# Reviewing a nanobody against an antibiotic biosynthesis monooxygenase

A loop proline, ringed by three nanobody tryptophans in the starting model, is the landmark of this site on an antibiotic biosynthesis monooxygenase from Actinomycetota. All structures and effects on binding described here are computed predictions, with no laboratory measurement behind them.

Target sequence: MSQILVVATLKIQDGKVDEAVAALTPVVEATHEEEGCLSYVLHRDINDPNTLVFVERWASQEALNGHMQQPHMLKLVELAGTMLAEPPQITFCESLGIGSSPKGSFDS

Starting nanobody: QLQLVESGGGLVQAGGSMRLSCAASRNVAKDWVGWHRQAPGKQRELVAKIYPGGTGYADSVKGRFTISRDNTKNTVYLQMNSLKVEDTAVYYCAAWVYSEYESYWGQGTQVTVSS

Here is the predicted structure of the unmutated complex.
Amino acid sequence: MSQILVVATLKIQDGKVDEAVAALTPVVEATHEEEGCLSYVLHRDINDPNTLVFVERWASQEALNGHMQQPHMLKLVELAGTMLAEPPQITFCESLGIGSSPKGSFDS
Amino acid sequence: QLQLVESGGGLVQAGGSMRLSCAASRNVAKDWVGWHRQAPGKQRELVAKIYPGGTGYADSVKGRFTISRDNTKNTVYLQMNSLKVEDTAVYYCAAWVYSEYESYWGQGTQVTVSS
């Protein structure tokens, strides 16, 4: 079972970033309670304060699929309708294990 | 997997009206759908969005543009009235399909507003 890394970039409408972070906070907290969530971290682009980035690690595809059906994720979709300036850019990744341990992998 | 095809662009005189259509290859009634535009040398910007529970507009188009949806045709429209030269741009349809956790963009349609 390969871990799934997700990078999701959210472009927030100008003037709504603080509201977006506040609305996302309970989503992050609930997601951390999901068994297959290895990490779920919200970041801000240091060069563009309206851009937020999720970097997520899921234990399996099944865990990620379960996450997408959770009530807090359905709530996120509703909240995103009011706050997003465009659709999220989402990339699903697996680590290639290149380089030395531990710097080259999350799966060690 | 979702295709979005914009149509309805072209040349229009300032003060005129135009309706853009975004035809989706399947139902998007429960998804986030937006119209965006990009003028030469500028960043792409949100113009209007429609999602479960509402709509939203950029300040520059409020009162002039209306987004709507016809779910029987899987089509999202942008009605543009009182057009200005500064509305000249390539207009893109975009969607966030939650059930797939995926985002899609159309190829764009040119709108040119002449004085």
């Amino acid at each position: 079972m390969s871990q799934i890394l997700v990078v999701a970039t959210l472009k927030i409408q100008d003037g709504k970033v603080d509201e977006a972070v506040a609305a996302l906070t309970p989503v992050v907290e609930a997601t951390h309670e999901e068994e297959g969530c290895l990490s779920y971290v919200l970041h801000r682009d240091i060069n563009d304060p309206n851009t937020l980035v999720f970097v997520e690690r899921w234990a399996s595809q099944e865990a990620l699929n379960g996450h997408m059906q959770q009530p807090h994720m359905l709530k996120l979709v509703e909240l995103a309708g009011t706050m997003l300036a465009e659709p999220p850019q989402i990339t699903f990744c697996e680590s290639l294990g290149i380089g030395s341990s531990p710097k080259g992998s999350f799966d060690s | 997997q979702l295709q979005l095809v914009e149509s309805g662009g072209g040349l229009v005189q300032a003060g005129g009206s135009m309706r853009l259509s975004c035809a989706a290859s399947r139902n998007v009634a429960k998804d986030w759908v937006g119209w965006h535009r990009q003028a030469p040398g500028k960043q792409r910007e949100l113009v209007a969005k429609i999602y479960p529970g509402g709509t939203g507009y950029a300040d520059s188009v409020k009162g002039r543009f209306t987004i709507s949806r016809d779910n029987t045709k899987n089509t999202v429209y942008l009605q543009m009235n009182s057009l200005k030269v500064e509305d000249t741009a390539v207009y893109y349809c975009a969607a966030w399909v939650y059930s797939e956790y995926e985002s899609y963009w159309g190829q764009g349609t040119q709108v040119t507003v002449s004085s």

Numbering runs sequentially along each chain, without an antibody scheme. The proline is target Pro87, and the binder surrounds it with Trp32 in CDR1, Trp96 in CDR3 and framework Trp105. CDR2 lies beside target Gln13 and the helical residues Gly81 and Thr82, while CDR3 reaches target Met68 and Val77. Each candidate makes replacements in the current lead, initially the starting nanobody, and is judged against it.

## W32Y + W96K

This pair is predicted to be severely damaging. In the lead, both tryptophans rest on target Leu84 and Pro87, whereas the candidate has no reliable placement. Shrinking one ring and putting a charge on a nonpolar surface could each contribute.

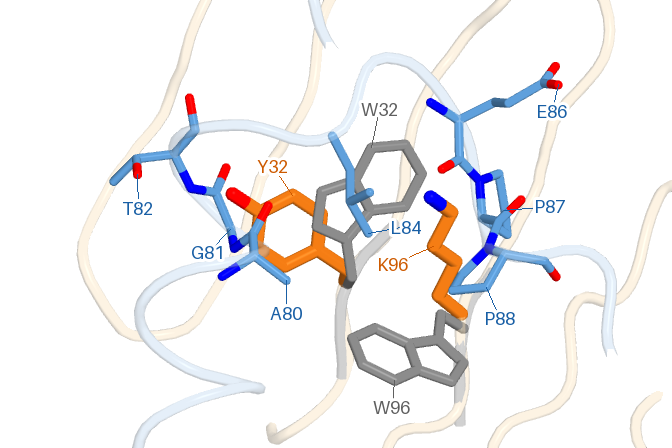
W32Y + W96K overlaid on the earlier pose near target Leu84 and Pro87, with old side chains gray, new ones orange and target residues blue. In every panel, a dashed line is a polar contact in that particular model; only those that persist from model to model count as bonds in the text.

## G56D + A95V

These replacements are predicted to be advantageous, and both are carried forward. In CDR2, Gly56 has no lasting contact, but Asp56 hydrogen-bonds to target Gln13 and forms a salt bridge with target Lys16. CDR3 position 95 only grazes target Pro87 either way. Charge pairing is a plausible explanation, though neither change is tested alone.

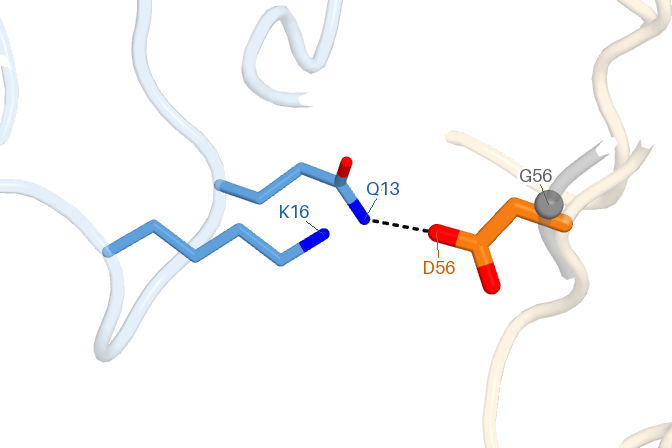
G56D beside target Gln13 and Lys16.

## W32I + K49V + S103M

The prediction for this trio is severely damaging, and no dependable pose emerges. Binder Trp32, Lys49 and Ser103 all hydrogen-bond to the target backbone, between them reaching Gly81, Thr82, Leu84 and Pro88. None of the new side chains can donate such bonds.

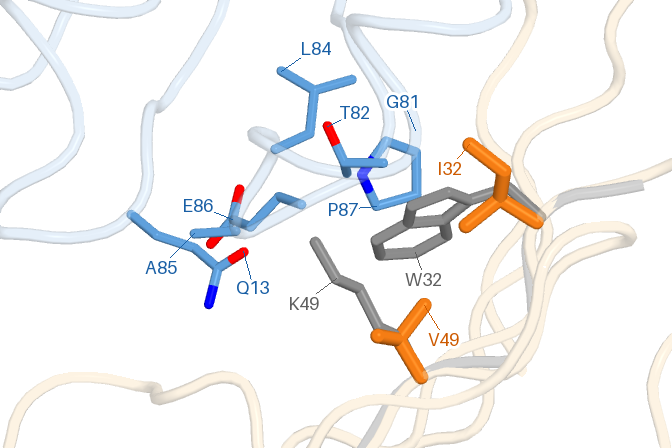
W32I + K49V overlaid on the earlier pose near target Gln13, Gly81 and Leu84.

## W32T + V95M + Y98W

This candidate is predicted to be highly damaging and cannot be placed confidently. Threonine is probably too small to cover target Gly81 and Leu84 through Pro87 as Trp32 does. The larger CDR3 residues may also crowd target Val77 and Pro87.

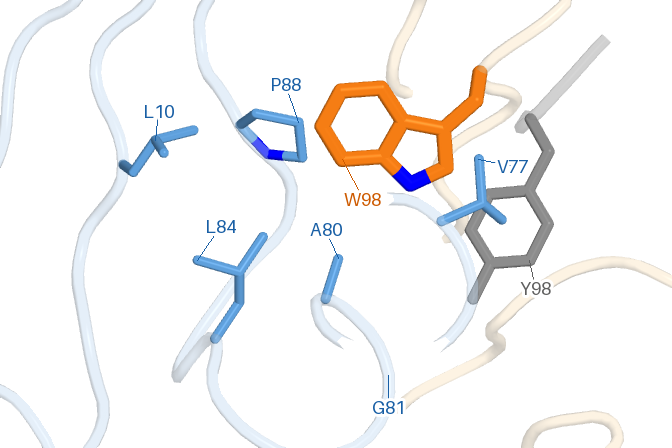
Y98W near target Val77, Ala80 and Leu84.

## A94I + Y98A + Y101R

Together these CDR3 replacements are predicted to be severely damaging. In the lead, Ala94 meets target Pro87, Tyr98 meets target Val77, and Tyr101 covers target Met68, Val77 and Ile90. Crowding the proline or losing nonpolar cover could matter, but there is no trustworthy pose to check.

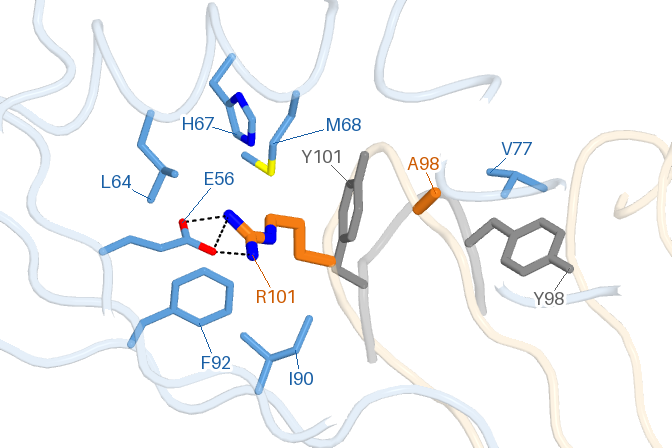
Y98A + Y101R near target Met68, Val77 and Ile90.

## W32A + A94Y + W96F

A strongly damaging effect is predicted, with the binding position unresolved. All three original residues touch target Pro87. Enlarging the alanine seems unable to make up for shrinking both tryptophans, and may itself obstruct the fit.

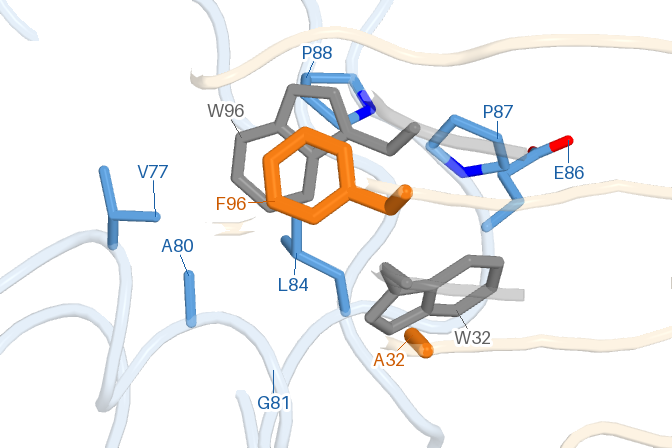
W32A + W96F around target Leu84 and Pro87.

## P52K + G54D

This CDR2 pair is predicted to be tolerated, leaving the lead unchanged. Two previously unengaged positions reach the target: Lys52 forms a salt bridge with its Glu78, and Asp54 touches its Thr82. Binder Tyr51 also bonds to Glu78, but binder Lys49 loses hydrogen bonds to target Gln13 and Thr82, perhaps offsetting the gains.

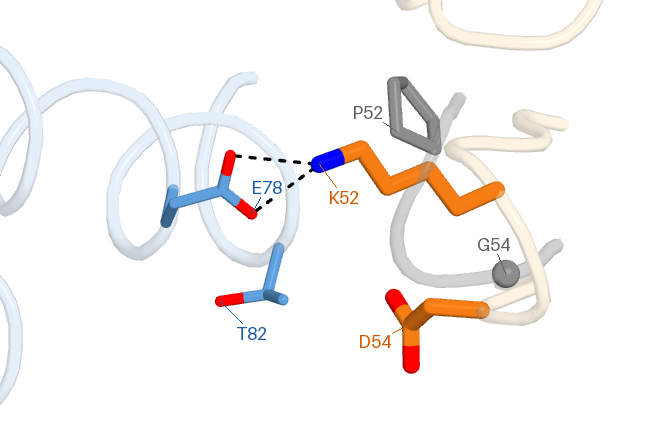
P52K + G54D beside target Glu78 and Thr82.

## K30N + Y101L + S103T

This combination is predicted to be damaging. Leu101 still touches target Met68 but gives up the tyrosine's bond to that backbone and its contacts with target Val77 and Ile90. Thr103 preserves the serine's contacts, and CDR1 position 30 stays unengaged. The visible losses are at 101, but that does not establish the cause.

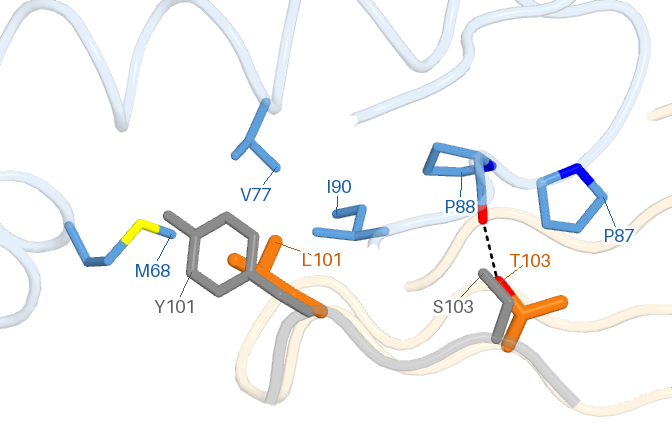
Y101L + S103T near target Met68, Pro88 and Ile90.

## V95A + Y98F

The predicted effect of this CDR3 pair is damaging. Ala95 still brushes target Pro87, and Phe98 still lies against target Val77. Binder Asp56 loses its hydrogen bond to target Gln13, but contacts at the replaced positions do not explain the result.

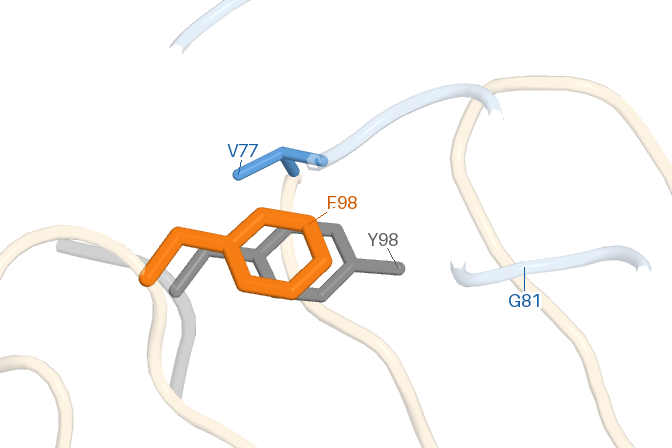
Y98F beside target Val77 and Gly81.

## G54N + D56G + W96F

These changes are predicted to be severely damaging and yield no credible pose. Position 54 has no steady contact to lose, but Gly56 removes the partner of target Lys16. Phe96 also offers less surface to the nonpolar patch between target Val77 and Pro88.

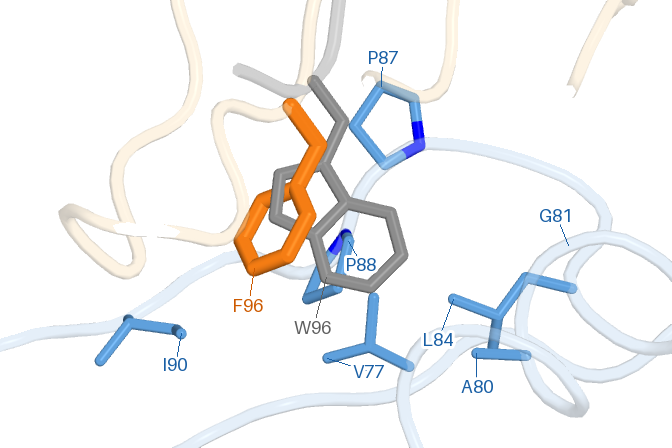
W96F among target Val77, Leu84 and Pro88.

## D56E + Y101I

This pair is predicted to be tolerated, and the current lead stays. Glu56 keeps the salt bridge to target Lys16 without the bond to target Gln13. Ile101 retains packing against target Met68 and Ile90, suggesting that the tyrosine's ring and hydrogen bond are dispensable.

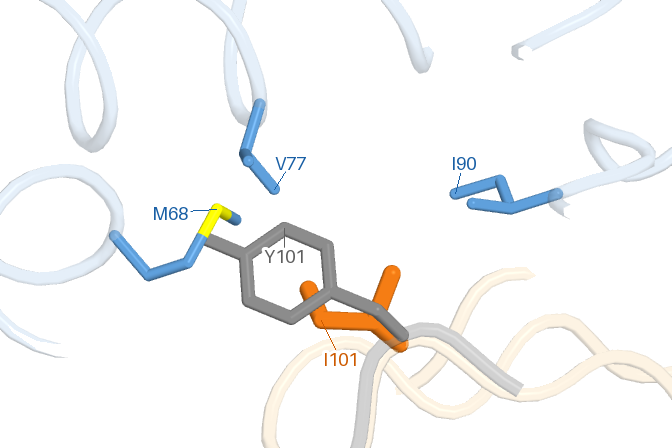
Y101I near target Met68, Val77 and Ile90.

## W32F + K49V

The pair is predicted to be highly damaging, with no reliable placement. Phenylalanine remains aromatic but lacks the indole NH, and valine lacks lysine's reach and amino group. Lost hydrogen bonding to the backbone around target Gly81 is a possible cause.

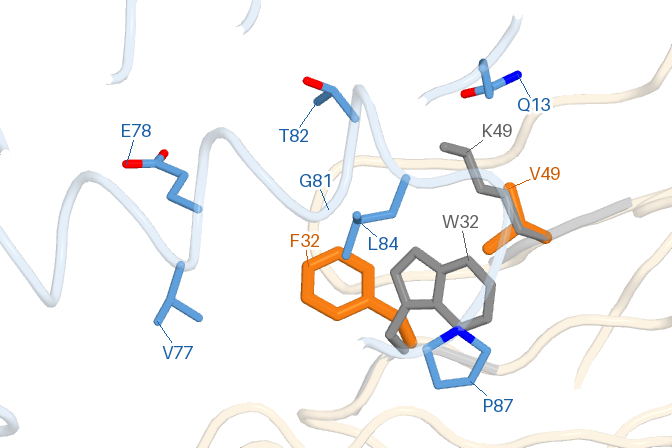
W32F + K49V overlaid on the earlier pose near target Gly81, Thr82 and Leu84.

## Y98N + Y101L + S103A

Trimming these CDR3 side chains is predicted to be severely damaging, and the pose becomes uncertain. Polar Asn98 may suit target Val77 poorly, Leu101 offers target Met68 a smaller surface, and Ala103 has no hydroxyl for the backbone of target Pro88.

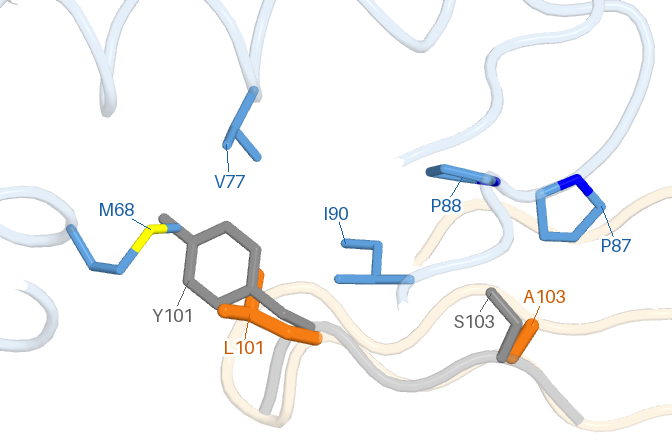
Y101L + S103A near target Met68, Pro87 and Pro88.

## T55I + V95A + Y101L

This candidate is predicted to be advantageous and becomes the current lead. The contacts do not explain why. CDR2 position 55 remains unengaged, Ala95 only skims target Pro87, Leu101 keeps just target Met68, and binder Asp56 loses its bonds to target Gln13 and Lys16. V95A and Y101L each appear in earlier damaging candidates, so a group's outcome is a poor verdict on its members.

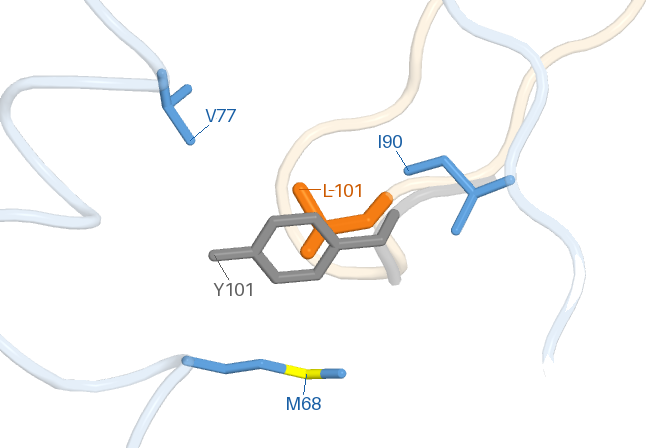
Y101L near target Met68, Val77 and Ile90.

## D56G + Y98F + L101Y

This set is predicted to be severely damaging. Tyr101 extends from target Met68 to Met73, Ile90 and Phe92, Phe98 keeps target Val77, and position 56 loses a glancing contact with target Thr82. Losses elsewhere may outweigh the broader packing: binder Trp32 drops its bond to target Gly81, and binder Arg44 its salt bridge with target Glu86.

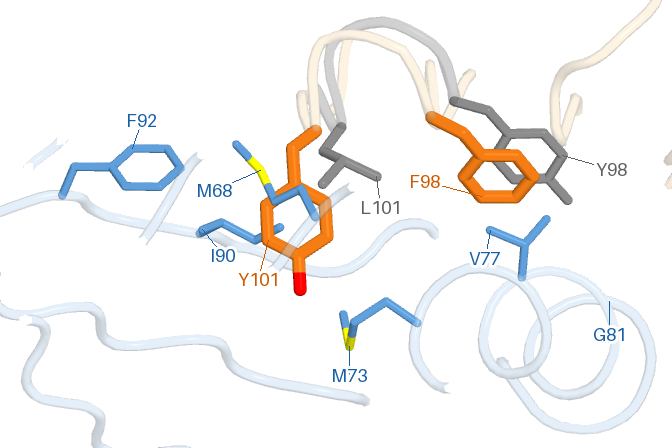
Y98F + L101Y near target Met68, Met73, Val77 and Phe92.

## K49S + L101T + S103R

The prediction is strongly damaging, with no convincing pose. Ser49 is probably too short to reach target Gln13 and the Gly81 backbone. Thr101 brings less nonpolar surface to target Met68, and bulky Arg103 may not fit where serine bonds to target Pro88.

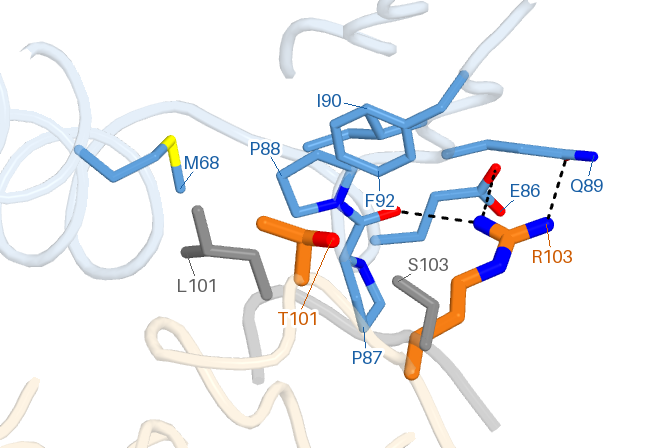
L101T + S103R near target Met68, Pro87 and Pro88.

## P52K + G54D + Y98I

These replacements are predicted to be advantageous, and all three are kept. Lys52 gains a salt bridge with target Glu78, Asp54 meets target Thr82, and Ile98 takes over the contact with target Val77. Binder Tyr51 and Asp56 gain hydrogen bonds to target Glu78 and Gln13 respectively, while binder Lys49 retains only its bond to target Gly81. The CDR2 pair is merely tolerated in an earlier lead, so the gain could reflect Ile98, the changed background or both.

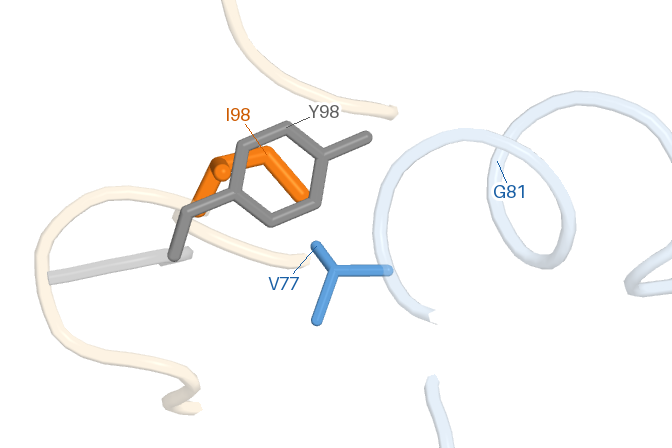
Y98I beside target Val77 and Gly81.

## D54G + D56Y + S103W

This trio is predicted to be severely damaging and gives no reliable complex. It removes the side chain touching target Thr82 and the charge paired with target Lys16. It also puts a large ring where a small serine fits against target Pro87 and Pro88.

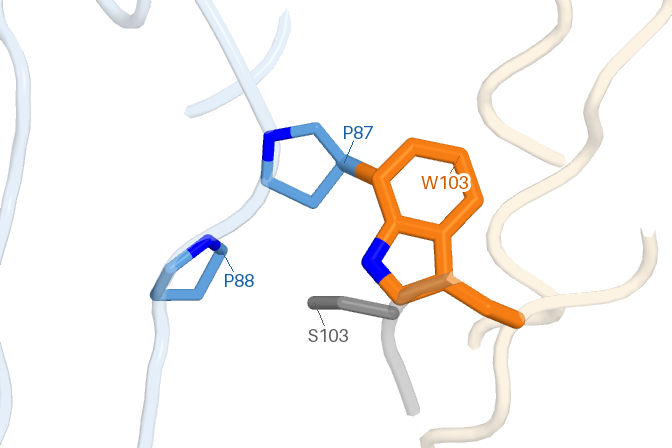
S103W beside target Pro87 and Pro88.

## P52K + G54D + T55I + G56D + Y98I + Y101L

The best design carries these six replacements, with position 95 back at alanine. Its interface is confidently modelled, and it is predicted to be far better than the start.

Final nanobody: QLQLVESGGGLVQAGGSMRLSCAASRNVAKDWVGWHRQAPGKQRELVAKIYKGDIDYADSVKGRFTISRDNTKNTVYLQMNSLKVEDTAVYYCAAWVISELESYWGQGTQVTVSS

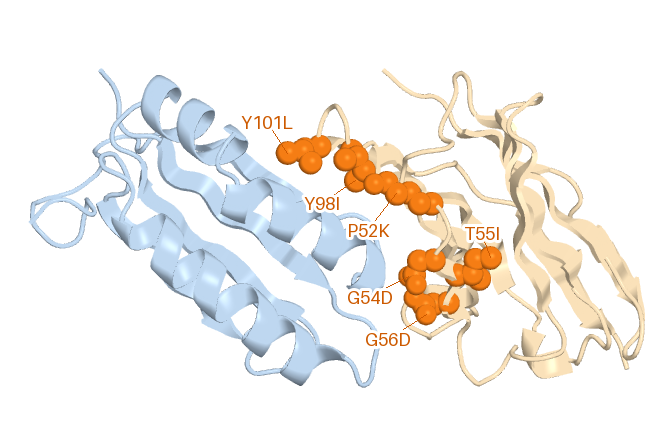
The final complex, with the target pale blue, the binder pale orange and side chains that differ from the start as orange spheres.

The predictions favor broad aromatic cover of the target loop around Pro87, supplied by binder Trp32, Trp96 and Trp105, with small Ala94 alongside. They also favor hydrogen-bond donors facing the target backbone: binder Trp32 and Lys49 at Gly81, binder His36 at Ala85, and binder Ser103 at Pro88. The framework contacts are never varied, so their importance is untested.

At the rim, the favored design matches charges, with an acid at binder position 56 for target Lys16 and a lysine at 52 for target Glu78. Medium-sized nonpolar residues suffice at binder positions 98 and 101, both resting on target Val77 in the final model.

The predictions argue against shrinking binder Trp32 or Trp96, shortening Lys49, removing the acid at 56, or putting bulky residues at 94 or 103. Every candidate doing so is predicted to be severely damaging, although each carries other replacements that may share the blame.